Biochemist: The target is a RING-type E3 ubiquitin transferase from Emiliania huxleyi: MGNASSTTDEPGNRSRSPQAARLQAREVTPLELLLLREFVEQHLQQSRDGASAGEIEQRTAAWTVTDVGKLPEELRTCCVCLEDVCAGQPVRTLPCLHTFHAQCAEEWLKKKKTCPLCQFDIVDGADGGSSSQEA

The starting minibinder is: PSESSIERILRRVIKEVFKRLNFEPPEGFINDMVKFYSLRMKERGIKTEEEFKIFIDAMIDRMLEVFGGGDVDKEELKREARKDVEAFFKEAQ

Folding the sequences together gives this model.
Amino acid sequence: MGNASSTTDEPGNRSRSPQAARLQAREVTPLELLLLREFVEQHLQQSRDGASAGEIEQRTAAWTVTDVGKLPEELRTCCVCLEDVCAGQPVRTLPCLHTFHAQCAEEWLKKKKTCPLCQFDIVDGADGGSSSQEA
Amino acid sequence: PSESSIERILRRVIKEVFKRLNFEPPEGFINDMVKFYSLRMKERGIKTEEEFKIFIDAMIDRMLEVFGGGDVDKEELKREARKDVEAFFKEAQ
Repeated sequence: MGNASSTTDEPGNRSRSPQAARLQAREVTPLELLLLREFVEQHLQQSRDGASAGEIEQRTAAWTVTDVGKLPEELRTCCVCLEDVCAGQPVRTLPCLHTFHAQCAEEWLKKKKTCPLCQFDIVDGADGGSSSQEA
Repeated sequence: PSESSIERILRRVIKEVFKRLNFEPPEGFINDMVKFYSLRMKERGIKTEEEFKIFIDAMIDRMLEVFGGGDVDKEELKREARKDVEAFFKEAQ
């Protein structure tokens, strides 16, 4: 009955990593992250949610981390892969000023055009995200 | 101050910060940042020149944190940004 050994083929997903769970969480459990990720993915399916490579290039800032200690504590771990951001790694920062490993941001944004942390929409920009809050 | 006037000064300040970071993000990123911060100013009810300066100082601090600009002289950058804000509000009178 508890033989839930299915779904071990998660390419590029390291959420099972103990290190990643510890770093991203600051007290958030791996189960909570899994549930949040599935909720977000289902919610975003209502619009074709990927950004094109061109949109990612035009709507995010690519740069290289030189000193991790100067990053805000909440940005020292990439919440997409749940692993540390290290000096010398390429990263992408979204207009909401959240930062991820460059490859992680690209893979996420090709599937979901919104920021994993705050849902800022890089395709529609502030217009898309802002208009949903004007009630 | 109109929404486009607010966006104009935000864009000027944001571009100056990136210039000091020696970093040129794509124009689409800058456009979205300008709109993002303009919306946040509206949501927080920023209306006076002094509130605008305080908000701009906080924005500069956050940008330098996020992009690892600890070596940038942020006091000088803030002084320059405050002068731009002052000129903007004088022209809006």

Structural biologist: Every structure here is modelled, and every binding outcome is a prediction rather than a measurement.

Biochemist: Suppose the binder has F to Y at position 29 and L to P at position 39, both in helix 2. Does it become a poorer binder?

Structural biologist: Yes, it is predicted to be poorer. Y29 keeps the contacts with target Q58 through A61, L94 and P95, and adds a hydrogen bond to the L94 backbone. Position 39 has no steady contact either way, but binder K35 loses its salt bridge to target D127. Proline may distort the helix, though either edit could be responsible.

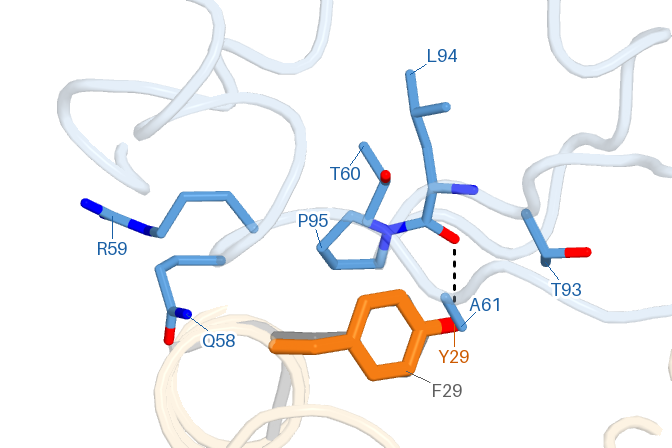
F to Y at position 29 beside target Q58, L94 and P95, with the old side chain gray, the new one orange and target residues blue. Only one of the repeated predictions is pictured each time, with dashes for its possible hydrogen bonds; only those that persist from model to model count as bonds in the text.

Biochemist: Where does F to K at position 29, with R to Q at position 62 in helix 3, land relative to the incumbent?

Structural biologist: Far below it in the prediction. The binder cannot be placed reliably. Plausibly, lysine suits the nonpolar patch at target L94 and P95 badly, while glutamine lacks the charge that pairs binder R62 with target E74.

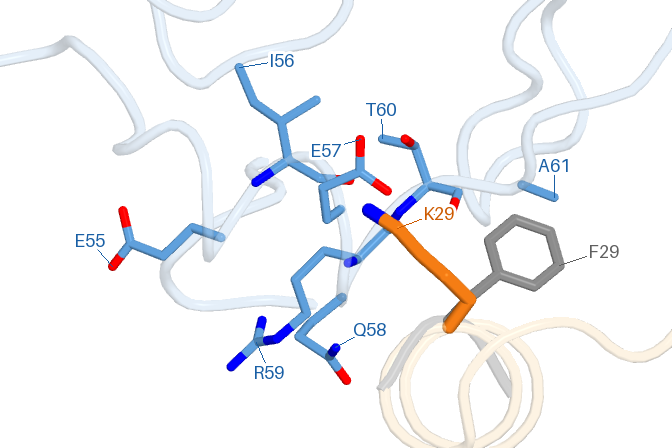
F to K at position 29, overlaid on the earlier design's pose, near target E55 through A61.

Biochemist: Does G to D at position 28 with E to K at position 43, both in helix 2, outperform the incumbent?

Structural biologist: No, they are predicted to perform alike. D28 rests against target Q58, which glycine only grazes, and position 43 stays unengaged.

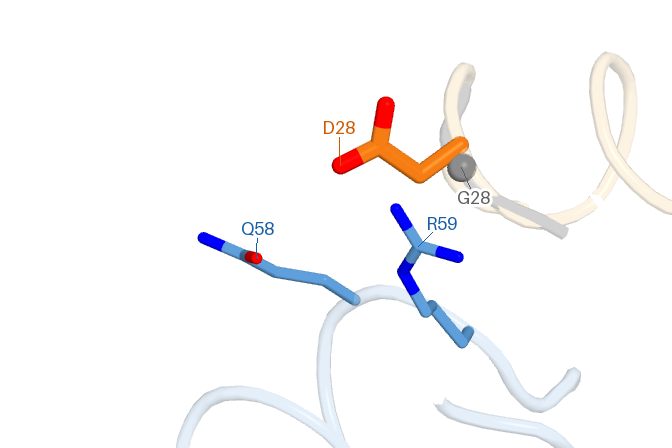
G to D at position 28 beside target Q58 and R59.

Biochemist: Is a design with F to Y at position 36 and L to M at position 39, in that same helix, a poorer binder?

Structural biologist: No, its predicted binding is equivalent. Either ring lies against target C96 and F120. M39 gains contact with target A126 and Q133, while binder D71 loses its salt bridge to target K70.

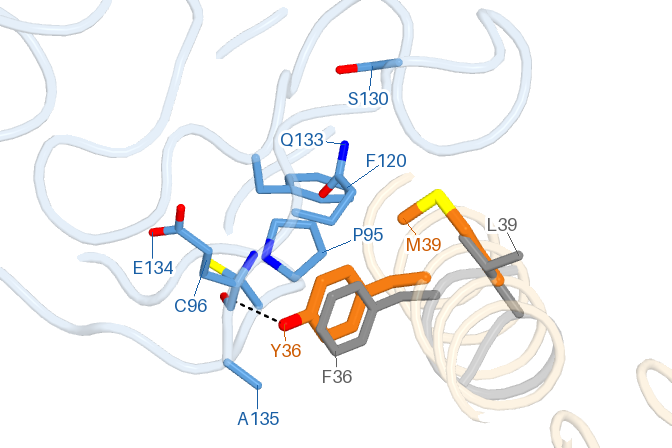
F to Y at position 36 and L to M at position 39, with target C96, F120 and Q133.

Biochemist: Suppose we have K to R at position 35 in helix 2 and V to L at position 66 in helix 3. Is binding poorer?

Structural biologist: Yes, as modelled. R35 still touches target A126 but lacks the D127 salt bridge, despite keeping the charge. L66 trades target L75 for W63, and binder F67 loses target A61, perhaps through crowding.

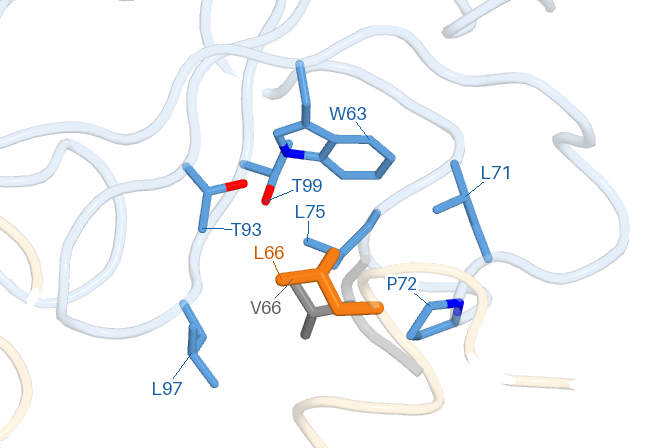
V to L at position 66 among target W63, L75 and L97.

Biochemist: Where does M to S at position 63 with F to L at position 67, both in helix 3, land?

Structural biologist: On par with the incumbent, by prediction. Position 63 only brushes target L97 either way. L67 keeps target W63 but loses A61 and T93. Binder P26 and F29 pick those up, which may compensate.

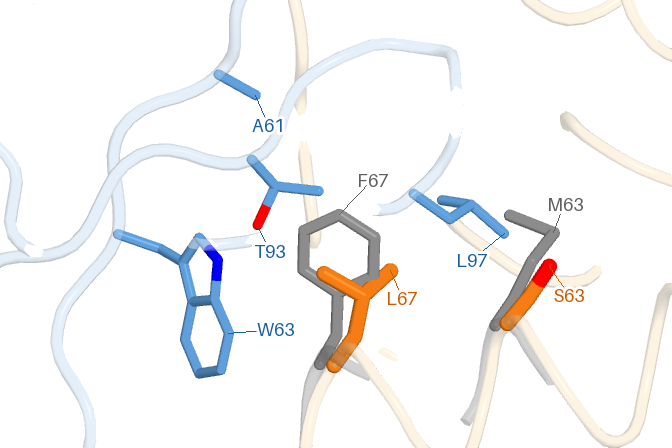
F to L at position 67 and M to S at position 63, with target A61, W63, T93 and L97.

Biochemist: Does P to G at position 25, in the loop before helix 2, with K to M at position 35 outperform the incumbent?

Structural biologist: No, it is predicted to underperform badly. Uncharged M35 cannot form the salt bridge to target D127, and G25 loses a faint contact with target A61. Glycine may also loosen the loop.

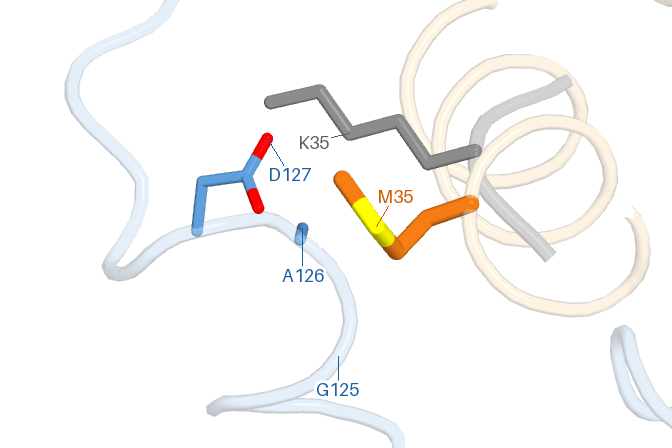
K to M at position 35 near target G125, A126 and D127.

Biochemist: Is a design with the loop edits N to Q at position 22 and G to Q at position 68 a poorer binder?

Structural biologist: No, it is a better predicted binder and replaces the starting design as incumbent. G68 hardly reaches the target, whereas Q68 lies against target W63 and hydrogen bonds to the T66 side chain and the T66 and D67 backbone. Its amide, both donor and acceptor, probably explains the gain, since position 22 makes no steady contact, but neither edit appears alone.

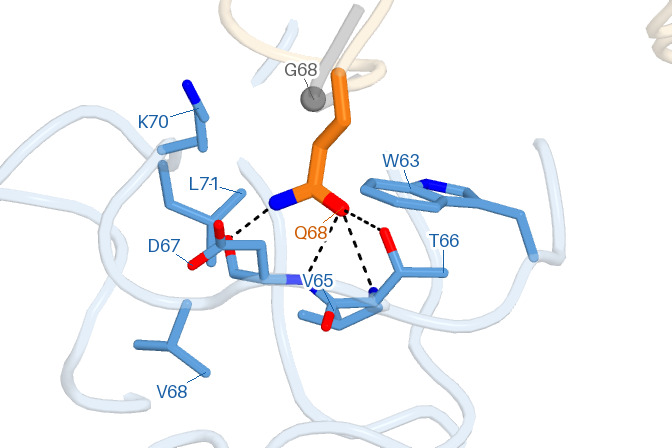
G to Q at position 68 beside target W63, T66 and D67.

Biochemist: Suppose this incumbent takes D to E at position 57 and R to Y at position 62, in helix 3. Does binding suffer?

Structural biologist: No, it is expected to be about as good. Y62 replaces the salt bridge to target E74 with a hydrogen bond, keeps L97 and adds P72, apparently an even exchange. Position 57 stays off the interface.

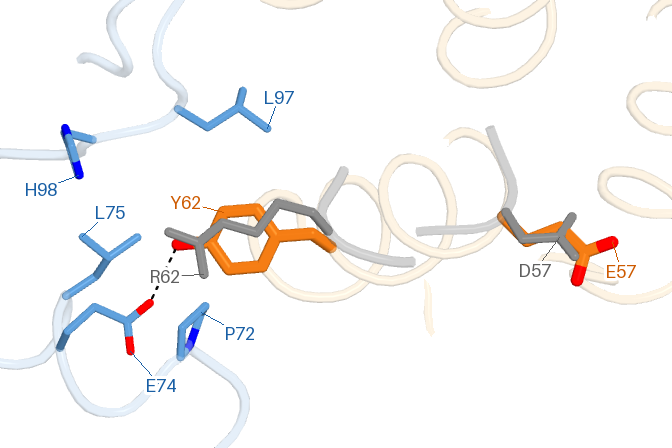
R to Y at position 62 and D to E at position 57, with target P72, E74 and L97.

Biochemist: Where does F to Y at position 29 land when paired with F to M at position 67?

Structural biologist: Below the incumbent in predicted binding. Y29 again hydrogen bonds to the target L94 backbone, but M67 holds only target W63, giving up A61, T93 and L97. That lost coverage may matter, as may the cost of burying a hydroxyl.

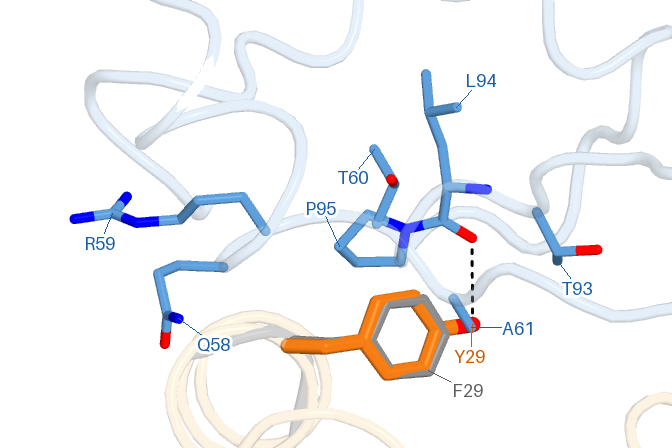
F to Y at position 29 beside target Q58, L94 and P95.

Biochemist: Does F to V at loop position 23 with M to Y at position 63 outperform the incumbent?

Structural biologist: No, it is predicted to do far worse. No trustworthy placement emerges, so the cause is uncertain. Valine may be too small to cover target A61 and W63 as F23 does, or tyrosine too bulky near target L97.

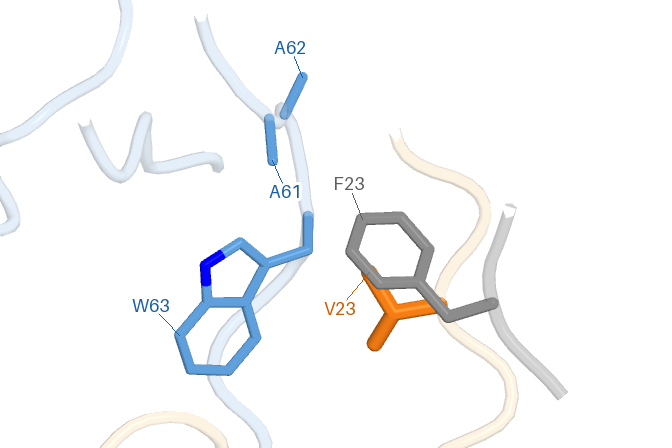
F to V at position 23 with target A61, A62 and W63.

Biochemist: Is a design with F to Y at position 23 and V to M at position 66 a poorer binder?

Structural biologist: Yes, a much poorer one, as computed. Y23 gains a hydrogen bond to the target A62 backbone but loses W63. M66 presses against target P72, L75 and L97, which valine only skims. Losing the aromatic contact may outweigh these gains.

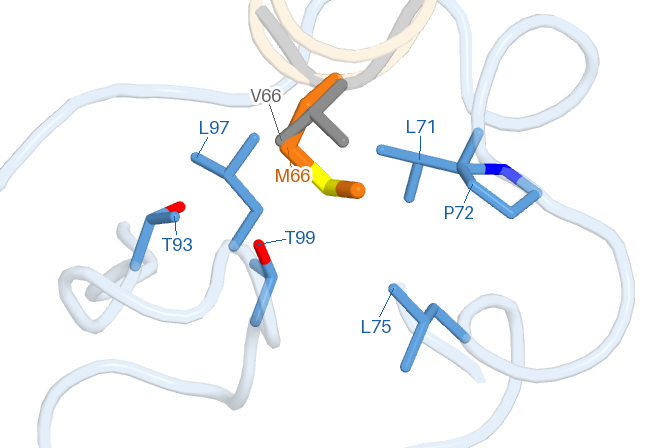
V to M at position 66 among target P72, L75 and L97.

Biochemist: Suppose the edits are L to R at position 39 and F to Y at position 67. Is binding weaker?

Structural biologist: Yes, far weaker by prediction, with no dependable bound arrangement. L39 only grazes target A126, while F67 sits against target A61, W63, T93 and L97, a largely nonpolar site that may resist a hydroxyl.

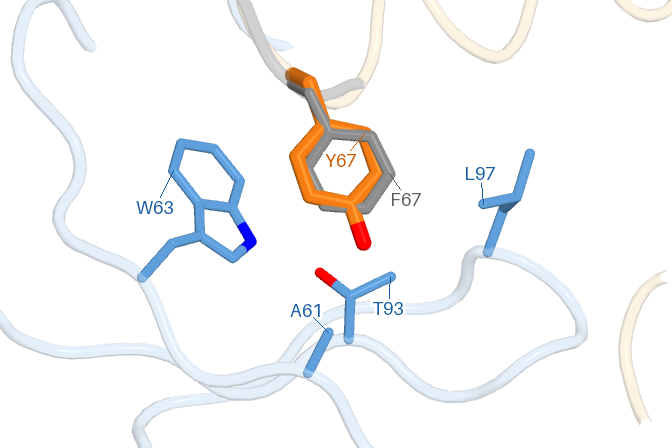
F to Y at position 67 with target A61, W63, T93 and L97.

Biochemist: Where does V to T at position 13 in helix 1, with F to Y at position 36, land?

Structural biologist: Above the incumbent in the prediction, so both edits carry forward. The contacts do not explain why. Position 13 has no steady contact, and Y36 touches target C96 and F120 just as phenylalanine does. The earlier design with Y36 only ties, so tyrosine alone cannot take the credit.

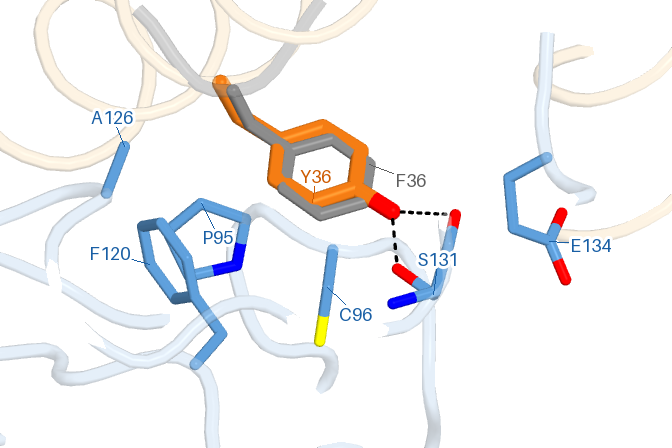
F to Y at position 36 beside target C96 and F120.

Biochemist: Does E to K at loop position 24 with D to M at position 32 in helix 2 outperform this incumbent?

Structural biologist: Yes, it is predicted to, and it becomes the incumbent. M32 gives up the salt bridge to target R59 and the F120 contact, lying along R59 and P95, a surface that may suit a flexible nonpolar chain. K24 makes no steady contact. Binder R40 gains a salt bridge to target D127, so the benefit may be partly indirect.

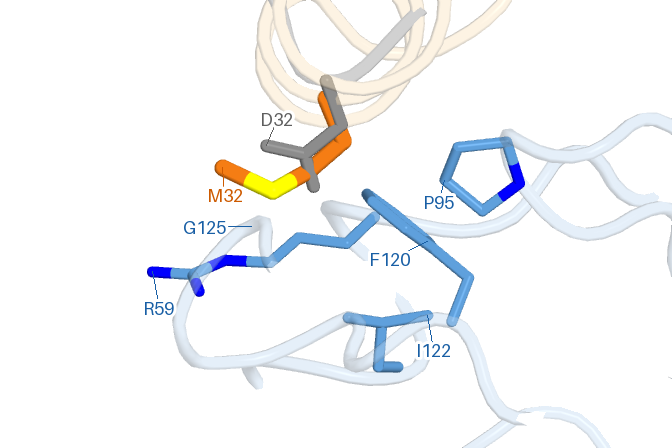
D to M at position 32 near target R59, P95 and F120.

Biochemist: Is a design with Y to H at position 36 and F to Y at position 67 a poorer binder?

Structural biologist: Yes, it is modelled as poorer. H36 retains target C96 and F120, but Y67 loses target A61 and L97, again suggesting that the hydroxyl fits badly.

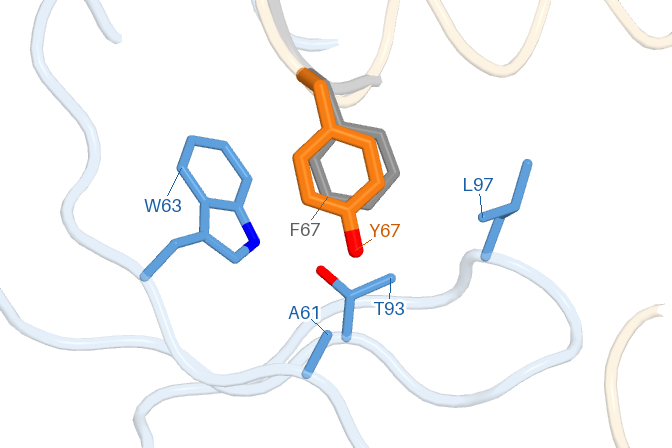
F to Y at position 67 among target A61, W63, T93 and L97.

Biochemist: Which design is best overall?

Structural biologist: The one carrying T13, Q22, K24, M32, Y36 and Q68, predicted to bind far better than the start: PSESSIERILRRTIKEVFKRLQFKPPEGFINMMVKYYSLRMKERGIKTEEEFKIFIDAMIDRMLEVFQGGDVDKEELKREARKDVEAFFKEAQ

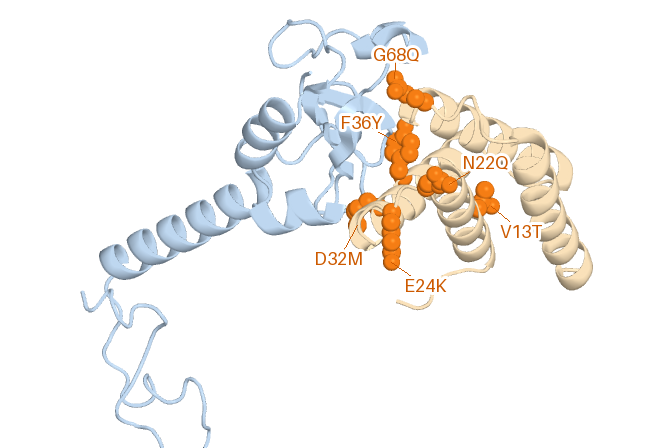
The final complex, with the target pale blue, the binder pale orange and side chains that differ from the start as orange spheres.

Biochemist: What does this target want from a binder?

Structural biologist: The predictions favor a nonpolar core, with binder F23 and F67 against target A61 and W63, binder F29, M32 and M33 around target P95, and tyrosine or phenylalanine at position 36 against target C96 and F120. At the edges they favor glutamine at 68 for target T66 and D67, a salt bridge or hydrogen bond from 62 to target E74, and a positive residue in helix 2 that reaches target D127.

Because the edits come in pairs, the warnings are tentative. The predictions disfavor replacing F23 or F29, even with tyrosine, putting tyrosine at 67, enlarging V66, and introducing proline at 39 or glycine at 25.